Q: What is the target?

A: It is the universal stress protein UspA from Comamonadaceae, paired here with a 79-residue minibinder. Every structure and binding outcome that follows is computed, not measured.

Q: Here is the target sequence: MTILVAYVPRPEGRAALDKGIEIAKRRQEPLMVVNAGPGGQQEDTSLAAGYEVERVEELLAAQGITAEFKQFVRGKSAVDEINDLVESRDISVLVIGLRRRTAVGKLILGSVAQELLMTVSCPVLCVKAAGA

And here is the starting binder: MVYIFFRLEDNEKELIKLLKKAAEEVEEVFKDKPSNKVEIEKDGLVITLRDASDKDIDKTIEIMEKTGKEMEEVIKRLQ

Backbone model:
């Protein structure tokens, strides 16, 4: 079985990545980190730049686990790409990061996170970003 | 604080029974830690972990992983 991390180049994406690495190490399972979006969008801040991809790959290589990073920019939403992976691979858990939006600490789901929770067939672990 | 969500794909009675069994198993993991919550909602299972060790999180993932496989088998039989 494989741990799947939905990565974005923001603090919540790094929180999800770090937690996914921890779980993969403890369970001795492969890790897959995915960054996806349709492309063609102006200023899609959810897509990792090439140097960010390289840095994540270097981080994963240093962890002593079987890990891969995949970026998909091919006209499909992140939700569709992630669901395709969950359906085509043996995923034990999907790890995603969440941002807190209120001073009282209530959990607020973005549209991608909300849609993933409503559609994926595997368990979803939601991790708060640091500093929330 | 960590949230684990597990979506119920279908309101089939056998799937609901599997979800309830999973909820009971997770409640047993946290019976000595009452600040954690296991709730069955309309669309699935929501687990709120306020006081959970790494071991508790891993055990919860195991329960949910097993439950997901059992549900997948039921869905295949219904098709």
């Amino acid at each position: 079985m494989t741990i799947l991390v939905a990565y974005v180049p923001r603090p919540e994406g790094r929180a999800a990545l770090d937690k996914g690495i921890e779980i993969a190490k403890r369970r001795q399972e492969p890790l897959m980190v995915v960054n996806a979006g349709p492309g063609g969008q102006q200023e899609d801040t959810s897509l990792a730049a090439g140097y960010e991809v390289e840095r994540v790959e270097e981080l994963l290589a240093a962890q002593g686990i079987t890990a891969e990073f995949k970026q998909f920019v091919r006209g499909k939403s992140a939700v569709d790409e992630i669901n395709d992976l969950v359906e085509s691979r043996d995923i034990s858990v999907l790890v995603i990061g969440l941002r807190r939006r209120t001073a009282v600490g209530k959990l607020i789901l973005g549209s991608v996170a909300q849609e993933l929770l409503m559609t994926v067939s595997c368990p979803v672990l939601c991790v708060k970003a640091a500093g929330a | 604080m960590v949230y684990i969500f597990f979506r119920l794909e279908d309101n089939e009675k056998e799937l609901i029974k599997l979800l309830k069994k999973a909820a009971e198993e997770v409640e047993e993991v946290f019976k000595d830690k009452p600040s954690n919550k296991v709730e069955i909602e309309k669309d699935g299972l929501v687990i709120t972990l306020r006081d959970a060790s790494d071991k508790d999180i891993d055990k919860t993932i195991e329960i949910m992983e097993k439950t997901g496989k059992e549900m997948e088998e039921v869905i295949k039989r219904l098709q």

Where is the site?

A: It takes in the target's strand from Val124 to Val127, the nearby helical residues Leu117 to Thr119, a helix bearing Lys19, Arg26 and Arg27, and neighboring strands and loops. Each design is compared with its parent, the best design up to that point.

Q: How would you describe the impact of Asp54→Gln, in the binder's second helix?

A: Negative, by prediction, so the parent stays. The mutation trades a negative charge for a longer, neutral amide. Neither design can be placed reliably on the target, so contacts cannot explain the decline.

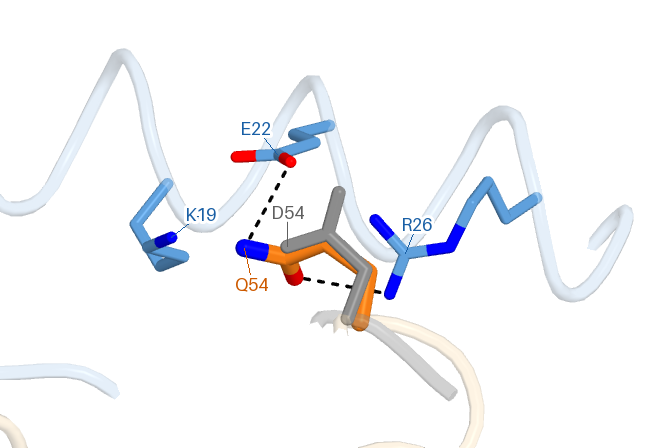
Binder Asp54→Gln is shown with target Lys19, Glu22 and Arg26, with the old side chain gray, the new one orange and target residues blue. Throughout, dashed lines are the polar contacts of just the one model drawn; the discussion ignores those that don't recur across predictions.

Q: Is there any binding benefit from Glu9→Asp, in a binder loop?

A: No predicted benefit, and no harm. The side chain shortens but keeps its charge, and how the binder sits remains uncertain. The mutation is not kept.

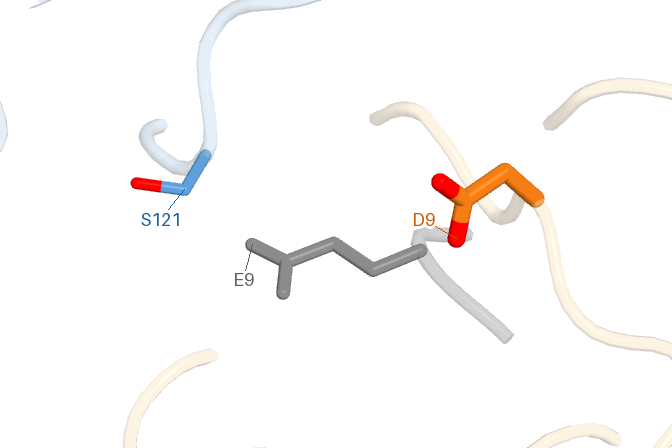
Binder Glu9→Asp is shown with target Ser121.

Q: Would Met1→Asp with Phe5→Trp, both in the binder's first strand, tighten or loosen the grip?

A: Neither, the predictions suggest. Adding a charge at the tip and enlarging an aromatic ring still leaves no dependable binding arrangement to interpret. The starting design remains the parent.

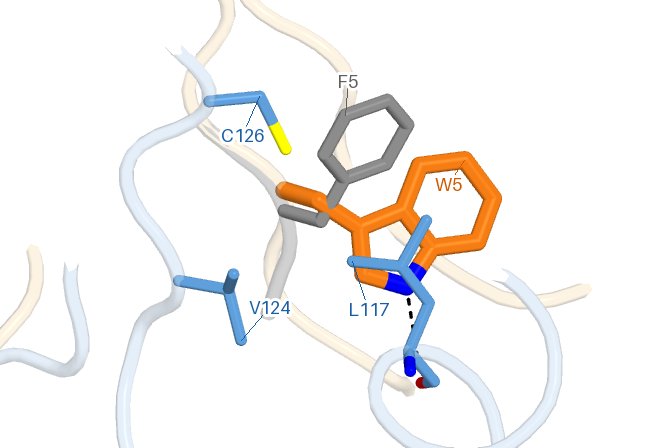
Binder Phe5→Trp is shown with target Leu117, Val124 and Cys126.

Q: What is the impact of Val2→Glu, on the same strand?

A: Strongly positive for predicted binding. Where the parent has no settled position, this design has one, with binder Glu2 forming a salt bridge to target Lys19 and resting against target Val127. Valine cannot pair with a lysine, so the new charge plausibly helps fix the strand in place. This design becomes the parent.

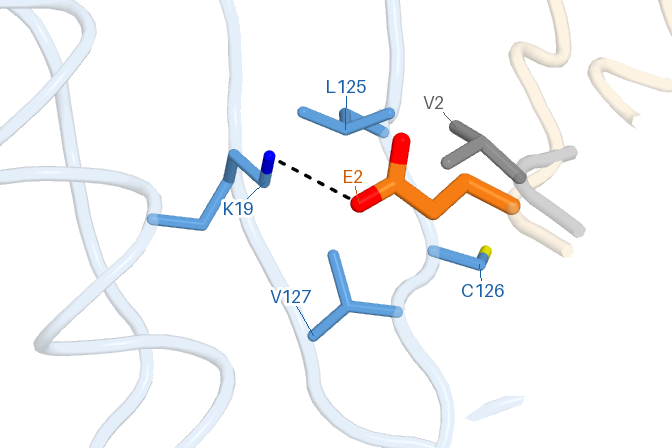
Binder Val2→Glu is shown with target Lys19, Leu125, Cys126 and Val127.

Q: Any benefit from Arg50→Gln, in a binder loop?

A: Neither benefit nor harm is predicted. Neither side chain makes lasting contact with the target, which may be why the charge is dispensable. Packing between binder Tyr3 and target Cys126 drops away without evident cost. The parent stays.

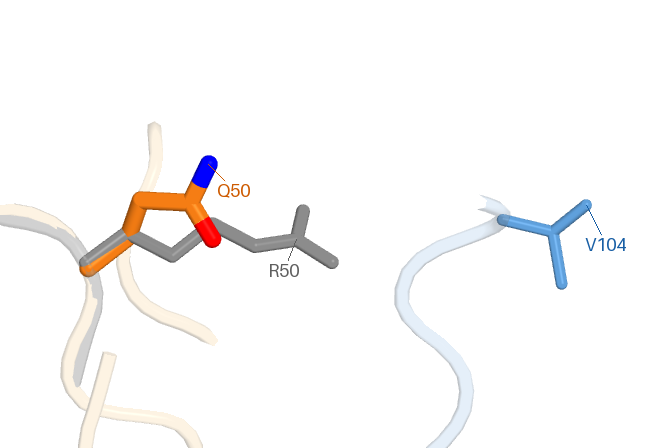
Binder Arg50→Gln is shown with target Val104.

Q: Would Asp54→Tyr tighten or loosen the binder's hold?

A: Loosen it greatly, as modelled. Binder Asp54 lies against target Arg26 and forms a salt bridge with it, though it is also near the like charge of target Glu22. Tyrosine touches both and hydrogen-bonds to Glu22, but gives up the salt bridge. Binder Lys69 also loses contact with target Met1. The charge pair seems worth more than the added packing, and Asp54 stays.

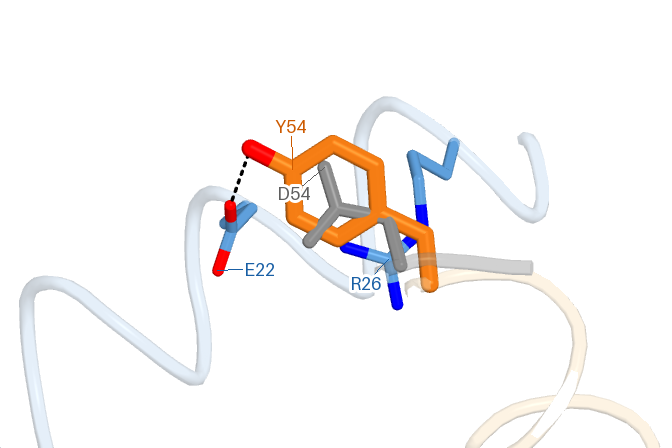
Binder Asp54→Tyr is shown with target Glu22 and Arg26.

Q: How would you describe the effect of Met1→Gly with Glu39→Arg, in the binder's first and second strands?

A: Strongly negative in the predictions. Binder Met1 only grazes target Lys128, glycine only grazes that residue and target Cys126, and binder position 39 has no consistent contact either way. Farther off, binder Arg7 loses its hydrogen bond to the backbone of target Val120, and binder Lys69 leaves target Met1. The contacts at the mutated positions don't explain so large a loss, and neither mutation can be blamed alone. Both are dropped.

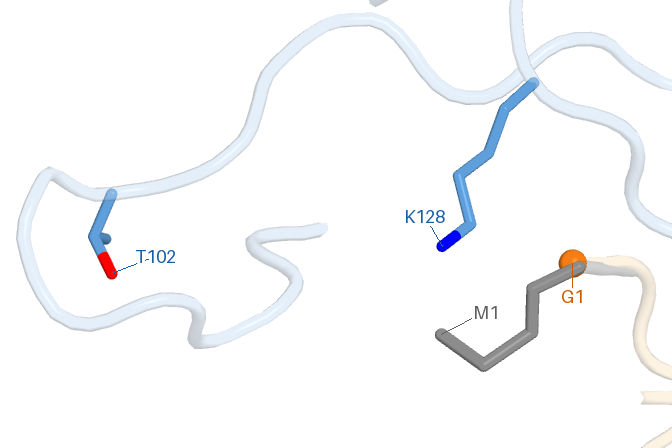
Binder Met1→Gly is shown with target Thr102 and Lys128.

Q: Does binding gain anything from Glu65→Asn, in the binder's second helix?

A: Yes, a predicted benefit. Binder Glu65 sits against target Met1 and Ser92 and pairs with target Arg27, but it is close to the negative charge of target Glu29. Asparagine keeps that packing and hydrogen-bonds to the Ser92 backbone, while binder Glu62 takes over the salt bridge to Arg27. A neutral amide probably suits this spot by bonding to the backbone without the repulsion.

Elsewhere, binder Asp43 meets target Met118, while binder Phe6, Ile61 and Lys69 part from target Cys122, Ile23 and Met1, respectively. This design is the new parent.

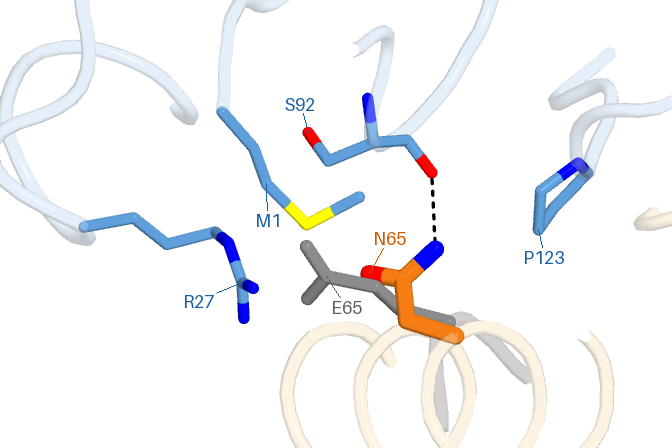
Binder Glu65→Asn is shown with target Met1, Arg27, Ser92 and Pro123.

Q: Would Phe5→Tyr in the binder's first strand, with Glu62→Asp in its second helix, tighten or loosen the grip?

A: Neither is expected. Like phenylalanine, Tyr5 leans on target Leu117 and shares a backbone hydrogen bond with target Val124. Asp62 preserves the salt bridge to target Arg27. That arginine also gains a salt bridge from binder Asp58 and packing from binder Ile61, while binder Asp43 leaves target Met118. Both mutations seem to conserve the roles of their positions, and the parent stays.

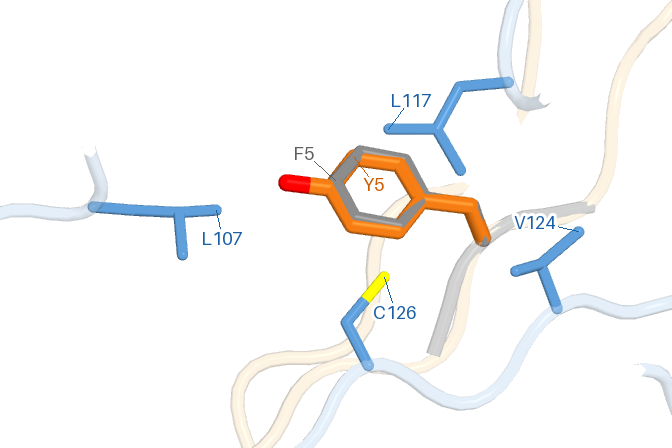
Binder Phe5→Tyr is shown with target Leu107, Leu117, Val124 and Cys126.

Q: What impact do Glu2→Phe and Leu49→Trp have together, in the binder's first and third strands?

A: A large negative one, by prediction. In the parent, binder Glu2 touches target Val127 and hydrogen-bonds to the backbone of target Lys128, while binder Leu49 just brushes target Leu125. With both aromatics, the binder can no longer be placed reliably. That fits the earlier value of Glu2, but the bulky tryptophan could contribute too. Neither is kept.

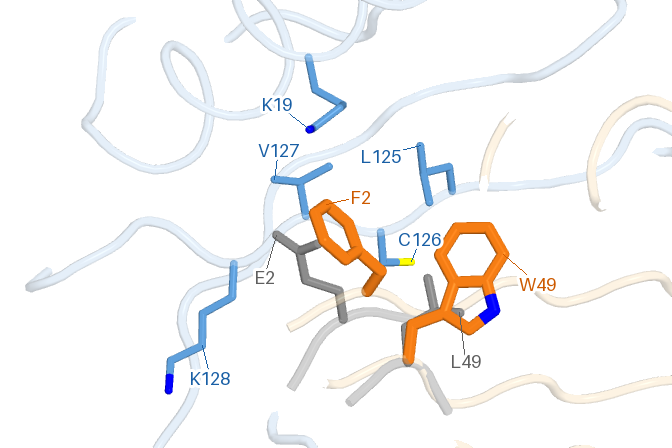
Binder Glu2→Phe and Leu49→Trp are shown with target Lys19, Leu125, Cys126, Val127 and Lys128.

Q: Any benefit from Asp58→Glu, in the binder's second helix?

A: None. It is a serious predicted liability. Binder Asp58 nestles against target Arg26 and Arg27, with a salt bridge to the first and a backbone hydrogen bond to the second. Glutamate retains only the Arg27 contacts. Binder Glu62 also loses its salt bridge to Arg27, and binder Asp43 its contact with target Met118. Since the charge is unchanged, the extra length is the likely problem. Asp58 stays.

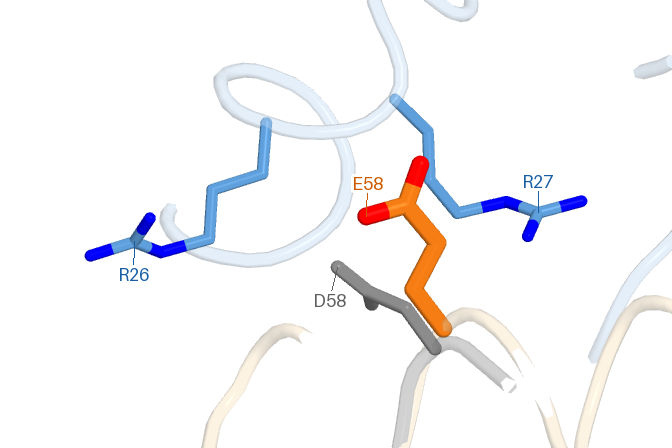
Binder Asp58→Glu is shown with target Arg26 and Arg27.

Q: Would Val46→Leu in the binder's third strand, together with Glu62→Asp, tighten or loosen the hold?

A: Tighten it, as modelled. Binder Val46 has no lasting contact, whereas the longer leucine reaches the hydrophobic side chain of target Val104. Binder Asp62 keeps the salt bridge to target Arg27, and binder Asp58 now forms one there as well. Binder Phe5 gains packing with target Met118, and binder Phe6 with target Cys122.

The neutral result for Glu62→Asp alongside Phe5→Tyr hints that leucine matters, but neither of the present mutations appears alone, so the credit goes to the pair. Both pass into the new parent.

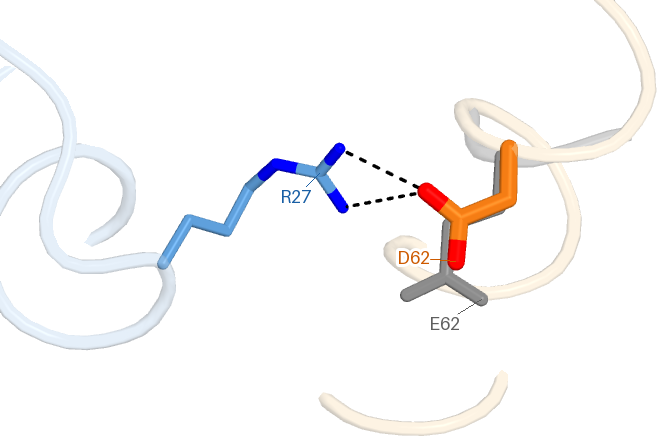
Binder Glu62→Asp is shown with target Arg27.

Q: How would you describe the impact of Asp58→Gln?

A: Strongly negative for predicted binding. In the parent, binder Asp58 forms salt bridges with both target Arg26 and Arg27. With glutamine the binder shifts, and this residue merely skims target Gln114. Binder Phe5 separates from target Met118, and binder Leu46 from target Val104. Taken with the glutamate result, this suggests that a short acid here holds the wider interface in position. The parent stays.

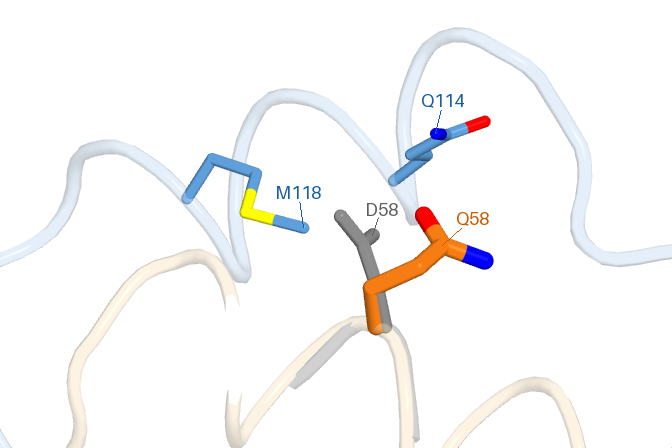
Binder Asp58→Gln is shown with target Gln114 and Met118, with the parent overlaid on the new pose.

Q: Is there a benefit from Arg7→Trp, in the binder's first strand, combined with Asp58→Trp?

A: None. The pair is predicted to be a major liability. In the parent, binder Arg7 lies along target Met118 and Thr119 and hydrogen-bonds to the backbones of target Thr119 and Val120, while Asp58 engages the two target arginines. The double mutant has no trustworthy placement. Losing Asp58 is costly in other designs and might suffice here, but the share due to Trp7 is unknown. Both are dropped.

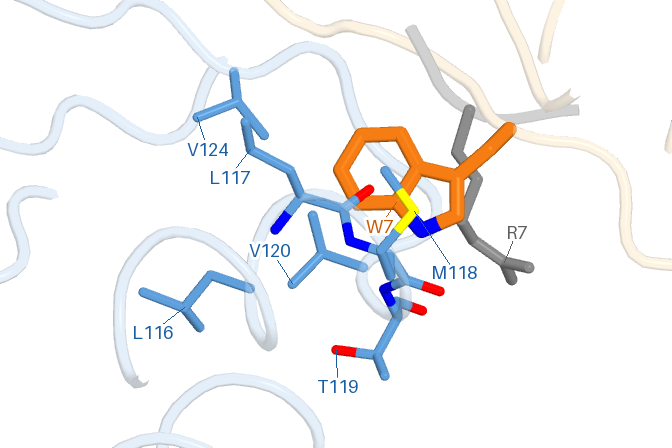
Binder Arg7→Trp is overlaid on the parent's pose, with target Leu116, Leu117, Met118, Thr119, Val120 and Val124.

Q: Would Asp43→Tyr, in a binder loop, make the grip tighter or looser?

A: Neither, according to the predictions. Both side chains rest on target Met118. Binder Tyr3 picks up contact with target Leu107, while binder Phe5 loses Met118 and binder Leu46 loses target Val104. These changes may offset one another. The mutation is not carried forward.

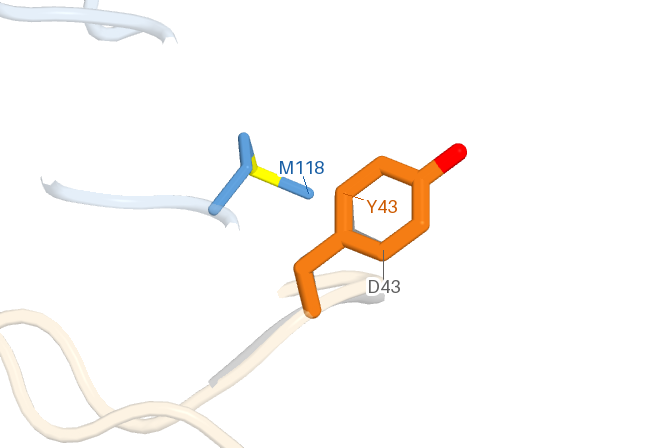
Binder Asp43→Tyr is shown with target Met118.

Q: What is the effect of Phe5→Trp with Arg7→Tyr, along the binder's first strand?

A: Negligible, as computed. Trp5 keeps the packing with target Leu117 and the backbone pairing with target Val124. It adds a hydrogen bond to the Leu117 backbone but loses target Met118. Tyr7 still touches Met118, but lacks arginine's contacts with target Thr119 and Val120. The preserved strand pairing may explain the tolerance, or one mutation may compensate for the other. The parent stays.

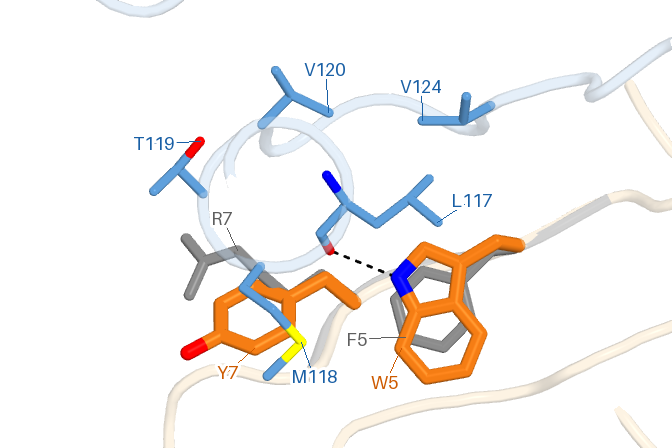
Binder Phe5→Trp and Arg7→Tyr are shown with target Leu117, Met118, Thr119, Val120 and Val124.

Q: Which design ranks best overall?

A: The one carrying Val2→Glu, Val46→Leu, Glu62→Asp and Glu65→Asn. Its predicted binding is far better than that of the starting design, and its interface is modelled with confidence.

Its sequence is: MEYIFFRLEDNEKELIKLLKKAAEEVEEVFKDKPSNKVEIEKDGLLITLRDASDKDIDKTIDIMNKTGKEMEEVIKRLQ

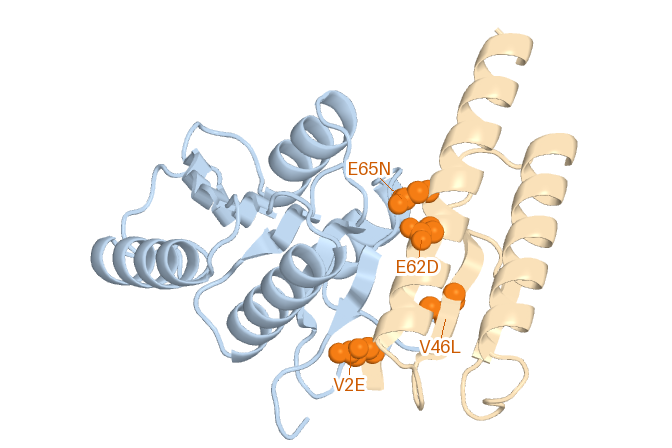
The final complex is shown with the target pale blue, the binder pale orange and the side chains that differ from the start as orange spheres.

Q: So what does this target want from a binder?

A: The predictions favor a strand that pairs with the target's own, with backbone hydrogen bonds from binder Tyr3 and Phe5 to target Cys126 and Val124. Largely hydrophobic side chains at binder positions 3 to 6 cover the surrounding surface, joined by Leu46 against target Val104 and Met64 against target Pro123. Glutamate at binder position 2, near target Lys19, brings the largest predicted gain from a single mutation.

On the binder's second helix, they favor acids facing target Arg26 and Arg27: aspartate at 54 and 58, and an acid at 62, which is aspartate in the best design. At binder position 65, they prefer a neutral asparagine that bonds to the backbone of target Ser92.

Binder positions 43 and 50 appear tolerant, as do 5 and 7 within certain combinations of aromatic mutations. The predictions argue against removing the charge at 54, replacing Asp58 even with glutamate, introducing bulky aromatics at 2 and 49 together, or combining glycine at 1 with arginine at 39.